# Editing a helical minibinder against a recombinase domain protein

The target was a recombinase zinc beta ribbon domain-containing protein: MNATRPSLISGGSLCGRAAAWGRRHMAASTDPYLLRTLLWCGRCDVPMHPHPHCGERTYKCPLGCRKVPLSAEAIEAVTWTAAERRATLSGIAPPFRKSVLEQLLVKVILRANAPDDLRYIWRT

The starting binder had 93 residues: GARQAARDARSSFRSLRRKAQVEGLFRSREFRREYRRIRRDYQRVERELYRLARQPPSPAAARELRRIMRAAVRILVMLIRLIFRAKREKAAQ

Here is the predicted structure of the unmutated complex.
């Protein structure tokens, strides 16, 4: 399935982009957002939501406590590095990474006062 | 497809095995025993992936691939947990 979806214009027109429709589909195992079920806003204590913004994947707090969406690629890379250190991982192929993270982490908390300040709650 | 999934699973499993070797975990008889159990399960999953790779594409094949991949994840996680536990036990000595 190609990533063509009926993407709707989200409220994010900050970059002047207009989307014809929102998208979709696809199998959850092909979800490009590694932290969809794991990342939490530390200010509001709610899950962060995937949010396409200006052609980039981002996460945003659904309660709007932050003005700028956070780069998904950056947060996911830092989180994966932390998981590699925590669990002594190496060489895990990309298709397994989301599931491995779900097995290693309870959640990842974005702290209130720094967008790059993450707290990891590990399952063990 | 299933062939790529088999290569990805093999690469991931071998990487974890190499890590256990570097960490000296195979010196433990208990670790070797548990590792062999996990390896047998992994080898079964790998065979299923290659069998599936010989089938024509279909919705049923896609469902089966997802099922087998979930099994592969469980096996990799079991190996990760075994390595983590073994390292803690070694460090506590």
């Amino acid at each position: 399935m190609n990533a063509t979806r009926p993407s709707l214009i989200s409220g994010g027109s900050l970059c002047g982009r207009a989307a014809a429709w929102g998208r979709r589909h696809m199998a959850a195992s092909t979800d490009p957002y590694l932290l969809r079920t794991l990342l939490w806003c530390g200010r509001c204590d709610v899950p962060m939501h995937p949010h396409p913004h200006c052609g980039e994947r981002t996460y945003k707090c659904p309660l709007g406590c932050r003005k700028v969406p956070l780069s998904a690629e950056a947060i996911e890379a830092v989180t994966w590095t932390a998981a590699e250190r925590r669990a002594t991982l190496s060489g895990i192929a990309p298709p397994f990474r989301k599931s491995v993270l779900e097995q290693l982490l309870v959640k990842v908390i974005l702290r209130a006062n720094a967008p790059d300040d993450l707290r990891y709650i590990w399952r063990t | 497809g299933a062939r790529q999934a088999a290569r990805d699973a093999r690469s991931s499993f071998r990487s974890l095995r190499r890590k256990a070797q570097v960490e000296g975990l195979f010196r433990s008889r208990e670790f070797r025993r548990e590792y062999r159990r996990i390896r047998r399960d992994y080898q079964r999953v790998e065979r299923e992936l290659y069998r599936l790779a010989r089938q024509p594409p279909s919705p049923a094949a896609a469902r089966e691939l997802r099922r087998i991949m979930r099994a592969a994840v469980r096996i990799l996680v079991m190996l990760i947990r075994l390595i983590f536990r073994a390292k803690r036990e070694k460090a506590a000595q």

The site combined a target loop, T88 through A93, with helical residues including F96, V100, Q103 and L104. The binder's first helix lay along the loop, while A9 from that helix and M69, A72, V73 and L76 from the third gathered around target F96. Every structure and binding outcome here was computed rather than measured. Each round edited the best design so far, which I'll call the baseline.

## Round 1: S12M+R81S

Binder S12, in the first helix, rested against target I92 and hydrogen-bonded to the backbone of A93. Binder R81, in the third, grazed target Q103. Edited by S12M+R81S, the binder was predicted to bind far less strongly.

No reliable pose emerged. Methionine may have been too bulky for the serine's place, but the pair left the blame unassigned.

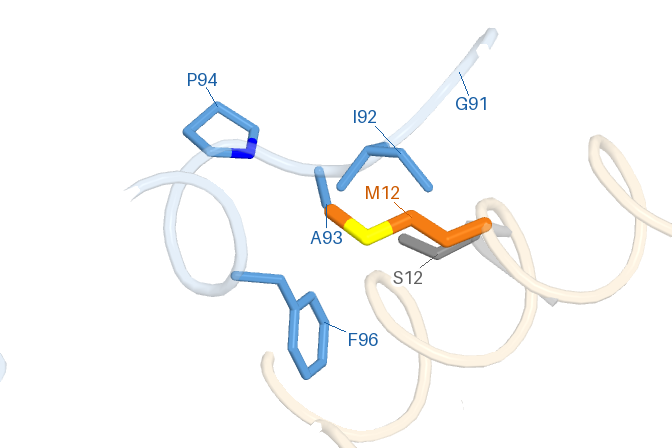
S12M near target I92, A93 and F96, overlaid on the earlier pose, with the old side chain gray, the new one orange and target residues blue. Each close-up shows one of several predicted models, with close polar atoms joined by dashes; the text follows the consensus of the predictions, so the two can differ.

## Round 2: S12R

This round changed only the serine that held target I92 and A93. Under S12R, predicted binding was severely impaired.

Again the binder found no convincing placement. I'd infer that this position needed a small side chain able to bond to the loop's backbone, a poor job for a long, charged arginine.

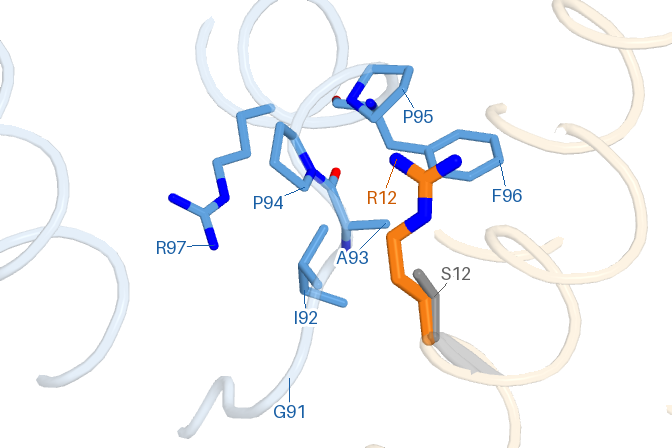
S12R overlaid on the earlier pose, beside target G91 through R97.

## Round 3: R39E+M78A

Binder R39 sat in the second helix and M78 in the third, neither in lasting contact with the target. With R39E+M78A, modelled binding improved greatly, and this became the baseline.

The new residues also stayed off the target, but contacts changed elsewhere. Binder S11 and K19 gained hydrogen bonds to the backbones of target G91 and A87, and binder S12 met target F96. Binder K19 stopped packing on target T88, K87 lost its bond to that threonine, and binder I80 left target L89. The edits may have adjusted how the helices sat together, though neither was tested alone.

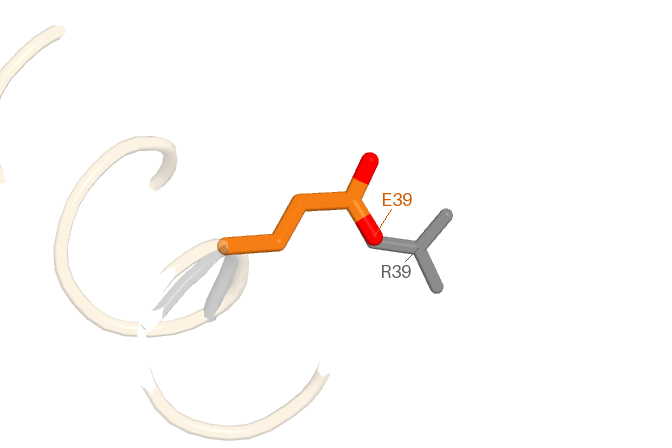
R39E, with no target residue near enough to draw.

## Round 4: D8V

Binder D8, in the first helix, lay against target A93. I'd call D8V a heavy loser for predicted binding.

The variant had no dependable pose. Valine removed a charge and brought a branched side chain that helices tend to dislike, and either change could have mattered.

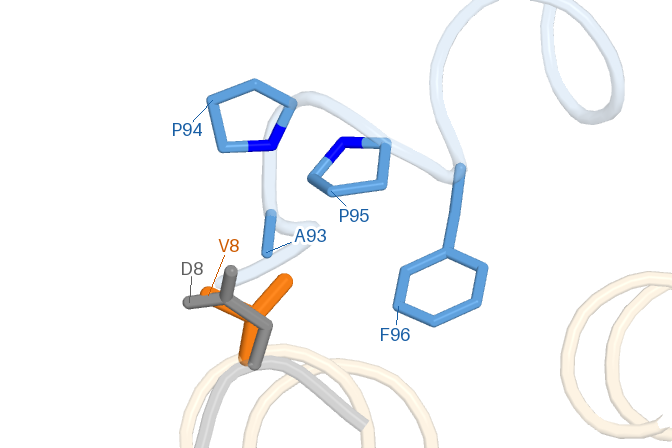
D8V overlaid on the earlier pose, near target A93 through F96.

## Round 5: R81I

Binder R81 only brushed target Q103 in the baseline. When R81I was modelled, the complex was destabilized.

Isoleucine made no consistent target contact. Packing appeared elsewhere on target T88, L89 and S99, but binder S11 and K19 lost their bonds to the target backbone, and binder I80 left target Q103. Arginine perhaps helped position the binder more than its light touch suggested.

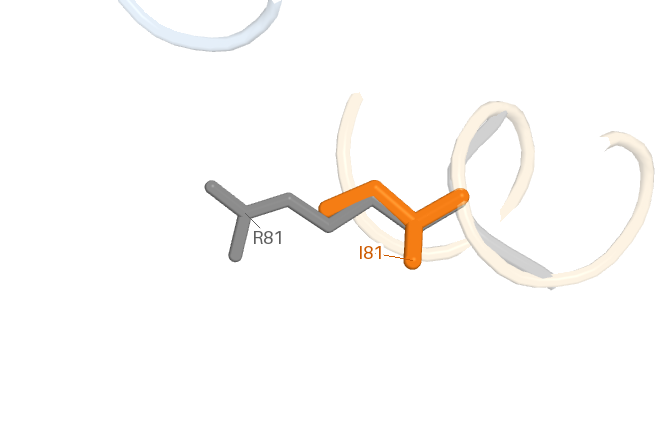
R81I, with no target residue within drawing range.

## Round 6: A9Y

Binder A9 set its methyl group against target F96. For A9Y, the predicted binding outlook was negative.

Tyrosine still met F96, but the pose moved. Contacts with target L89, S99 and V100 came as binder S11 and K19 lost their hydrogen bonds and S12 parted from target F96. The larger ring probably pushed the first helix out of its close fit.

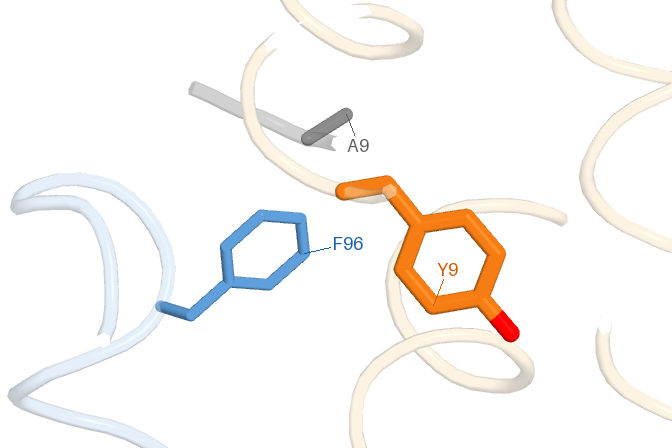
A9Y beside target F96.

## Round 7: S15T+F84Y

Binder S15 hydrogen-bonded to the backbone of target S90, and binder F84, in the third helix, leaned on target L104 and T124. Edited by S15T+F84Y, the binder was expected to bind less strongly.

In a shifted pose, the threonine touched target G91 and the tyrosine target R86, while the bonds from binder S11 and K19 disappeared. An added methyl or hydroxyl may have been enough to upset the fit, but this round could not say which.

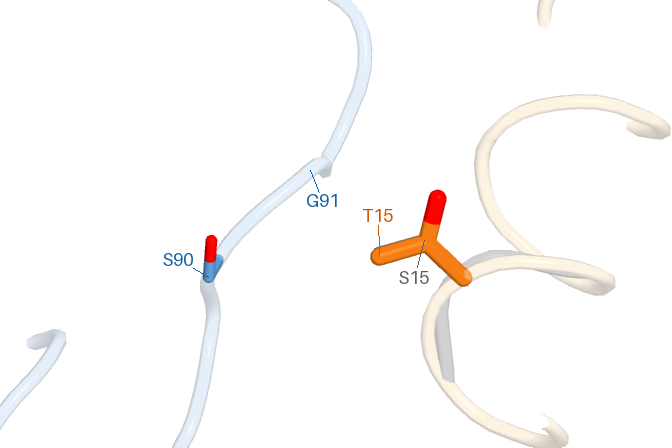
S15T near target S90 and G91, with the old binder overlaid on the new pose.

## Round 8: S12D+F84D

Binder S12 touched target I92 and F96 and bonded to A93, while binder F84 covered target L104 and T124. Under S12D+F84D, computed binding was badly impaired.

No trustworthy pose remained. Both edits put negative charge beside nonpolar surface, where shedding water is costly, so either could have been responsible.

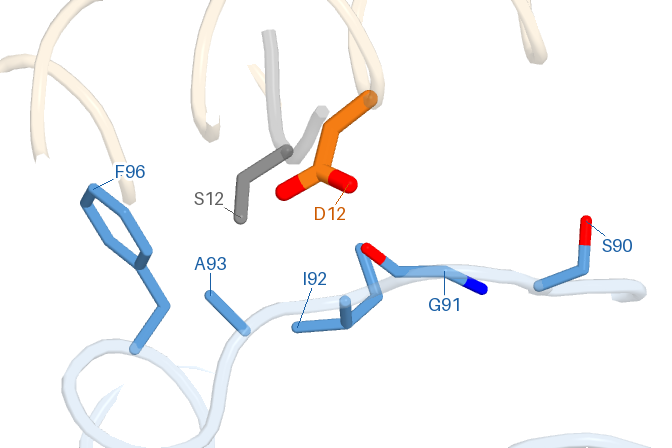
S12D among target S90, G91, I92, A93 and F96.

## Round 9: I80S

Binder I80, in the third helix, packed against target V100 and Q103. With I80S, predicted binding persisted about unchanged, and the baseline stayed.

The binder settled differently, with the new serine hydrogen-bonding to the backbone of target T88 through both its side chain and its own backbone. Binder L16 moved from target I92 to T88, and binder S11 lost its bond. The new polar contacts plausibly offset what was lost.

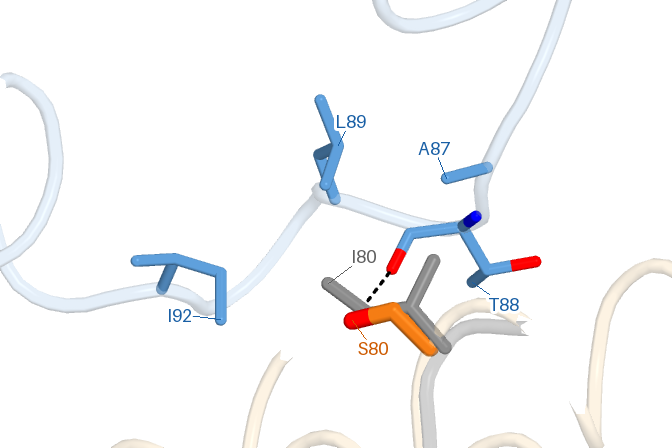
I80S near target A87, T88, L89 and I92, with the old binder overlaid on the new pose.

## Round 10: R18M

Binder R18, in the first helix, just skimmed target S90. When R18M was modelled, the complex was stabilized, and the edit joined the baseline.

Methionine had no persistent target contact, but binder R81 gained a hydrogen bond to target Q103. Removing a charge from an arginine-rich helix may have helped, though the local contacts offered no explanation.

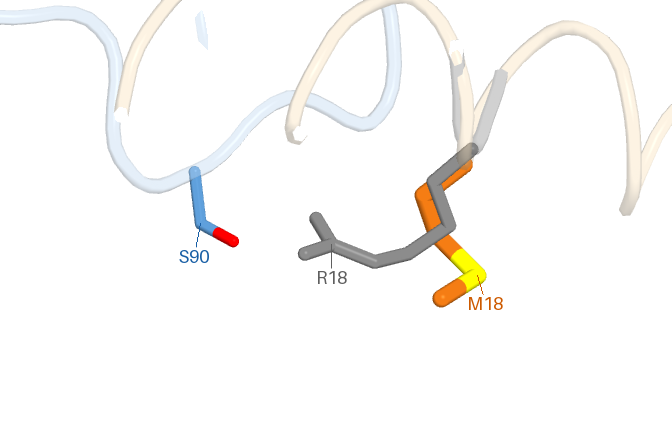
R18M near target S90.

## Round 11: R51A

Binder R51 sat in the second helix, clear of the target. I'd call R51A neutral for predicted binding, and it was not kept.

Alanine stayed clear too, suggesting that the interface had little use for this side chain.

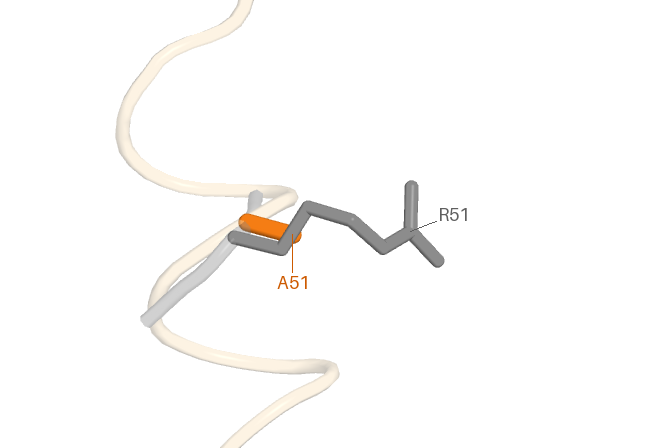
R51A, with no target residue close enough to show.

## Round 12: L16R+K19I

In the first helix, binder L16 rested on target I92, and binder K19 bonded to the backbone of target A87. For L16R+K19I, the computed binding outlook was strongly negative.

The complex had no credible arrangement. I'd suspect the charge introduced against the nonpolar I92, although the paired edit prevented a firm assignment.

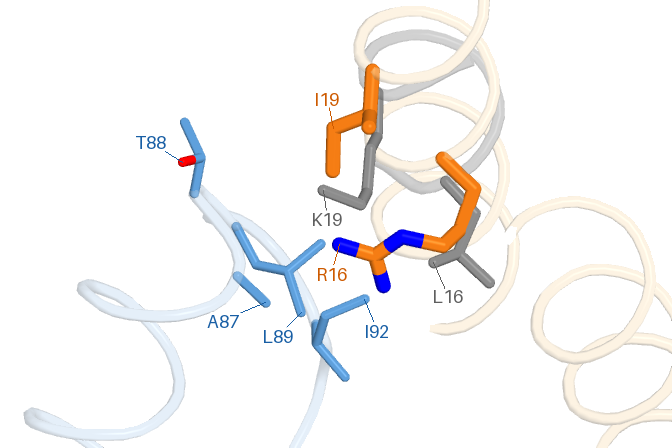
L16R+K19I overlaid on the earlier pose, near target A87, T88, L89 and I92.

## Round 13: F84H

Binder F84 laid its ring against target L104 and T124. Edited by F84H, the binder was predicted to bind much less strongly.

Its placement became uncertain. Histidine kept a ring, but a smaller, more polar one, so this patch seemed to need phenylalanine's hydrophobic surface.

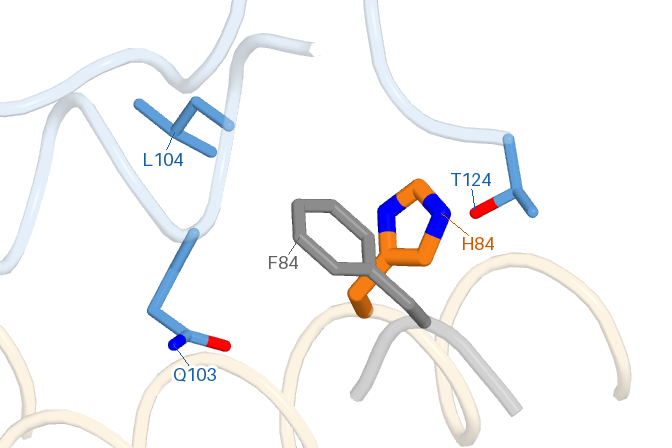
F84H beside target Q103, L104 and T124.

## Round 14: A72G+V73D

Binder A72 and V73 both pressed on target F96. Under A72G+V73D, modelled binding was roughly preserved, and the baseline stood.

Glycine scarcely reached F96, while aspartate kept that contact and added a hydrogen bond to target S99. That bond may have balanced the lost packing and glycine's cost to the helix, or both edits may simply have been mild.

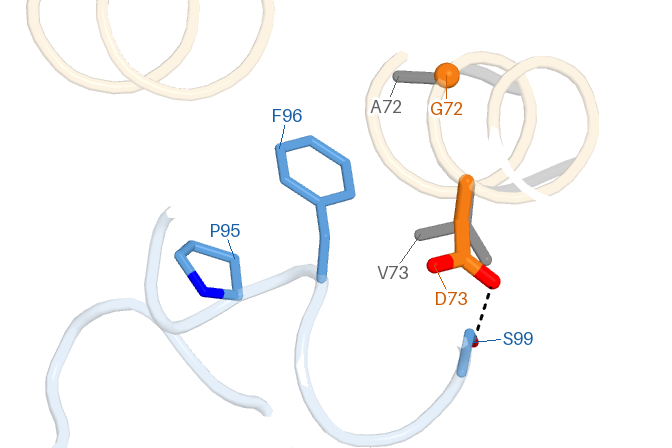
A72G+V73D near target P95, F96 and S99.

## Round 15: L16R+R81M

Binder L16 sat against target I92, while binder R81 both touched and hydrogen-bonded to target Q103. With L16R+R81M, predicted binding deteriorated sharply.

No pose could be trusted. L16R had now appeared in two pairs with this result, which strengthened the suspicion against it, but methionine also could not replace arginine's bond to Q103.

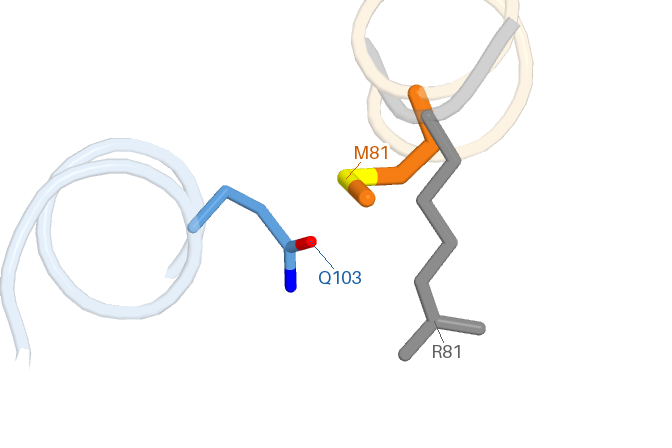
R81M overlaid on the earlier pose, beside target Q103.

## Round 16: F84Y

Here binder F84, the partner of target L104 and T124, became tyrosine with no accompanying edit. I'd call F84Y a major loser for expected binding.

The pose shifted, and the ring kept T124 but left L104. Packing formed on target T88 and L89, yet binder S11, S15 and K19 all lost their bonds to the target backbone. Together with histidine, this suggested that the position tolerated added polarity poorly.

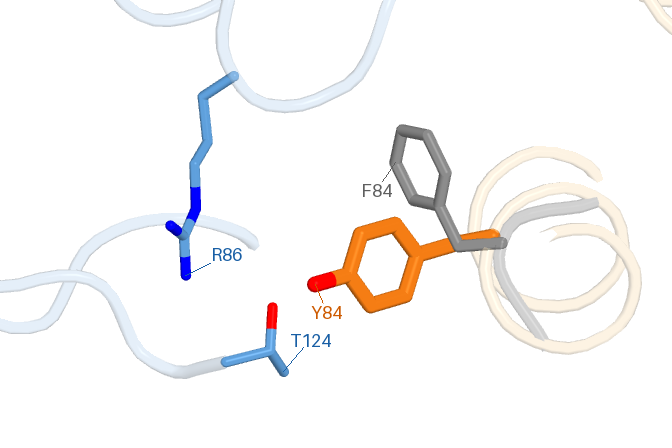
F84Y near target R86 and T124, with the old binder overlaid on the new pose.

## Round 17: K19V

Binder K19 donated a hydrogen bond to the backbone of target A87. When K19V was modelled, the complex was stabilized, and this became the baseline.

Valine gave up the bond and only lightly touched target A87, T88 and L89, so the contacts did not explain the gain. Perhaps holding a flexible, charged lysine there had cost more than its bond returned. Since valine resembles isoleucine, this also pointed toward L16R as the trouble in round 12.

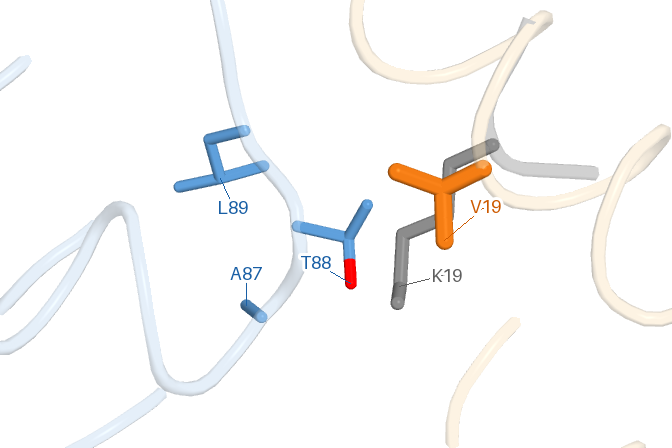
K19V beside target A87, T88 and L89.

## Round 18: I80T

Binder I80 still spanned target V100 and Q103. For I80T, the predicted binding outlook was negative.

Threonine kept Q103 but lost V100, while binder S15 picked up target G91. The lost hydrophobic contact probably went unrepaid, because threonine did not find the bonds to target T88 that serine had made in its shifted pose.

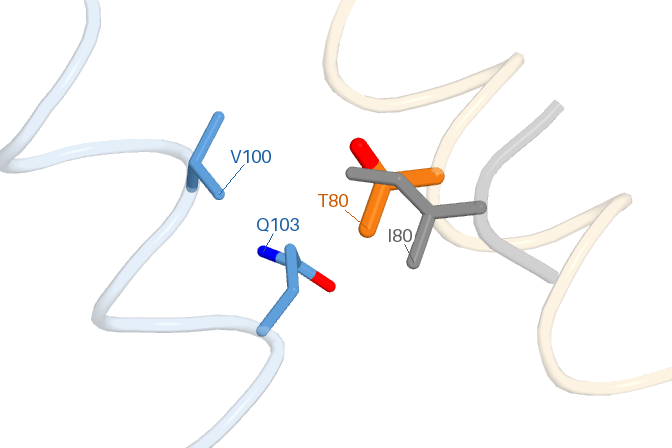
I80T beside target V100 and Q103.

## R18M+K19V+R39E+M78A and what the target wanted

The best design carried R18M+K19V+R39E+M78A and was predicted to bind far better than the start, with a confidently modelled interface.

Its sequence was: GARQAARDARSSFRSLRMVAQVEGLFRSREFRREYRRIERDYQRVERELYRLARQPPSPAAARELRRIMRAAVRILVALIRLIFRAKREKAAQ

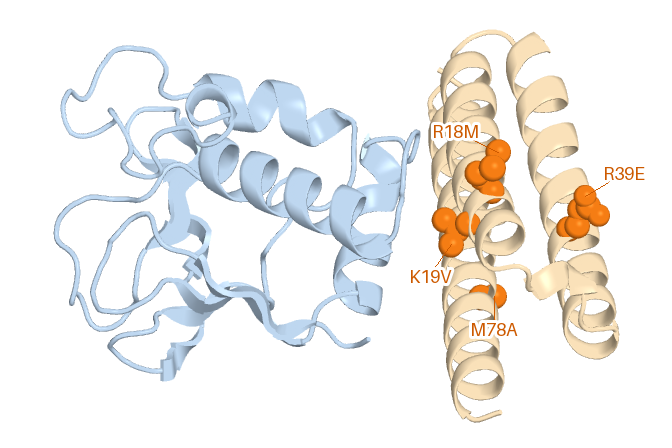
The whole final complex, with the target pale blue, the binder pale orange and side chains that differ from the start as orange spheres.

The retained edits all lay at the edge of the interface or outside it, leaving the main contacting residues intact. Along the target loop, the predictions favored small polar side chains, with binder S11, S12 and S15 bonding to the backbones of target G91, A93 and S90, respectively. They also favored keeping binder D8 against target A93 and, on evidence from paired edits, a nonpolar L16 against target I92.

Around target F96, the favored arrangement was a hydrophobic cradle of binder A9, M69, A72, V73 and L76, although A72G+V73D was tolerated. Further along, binder V77 and I80 met target Q103, with I80 also reaching target V100. The predictions preferred arginine at binder position 81, which bonded to Q103, and phenylalanine at 84, against target Q103, L104 and T124.

They disfavored bulk at binder positions 9 and 12, valine at 8, threonine at 80, a more polar ring at 84 and probably charge at 12 or 16. Several designs with weaker predicted binding gained packing elsewhere while losing bonds to the target backbone, so the predictions favored keeping the first helix seated closely on the loop.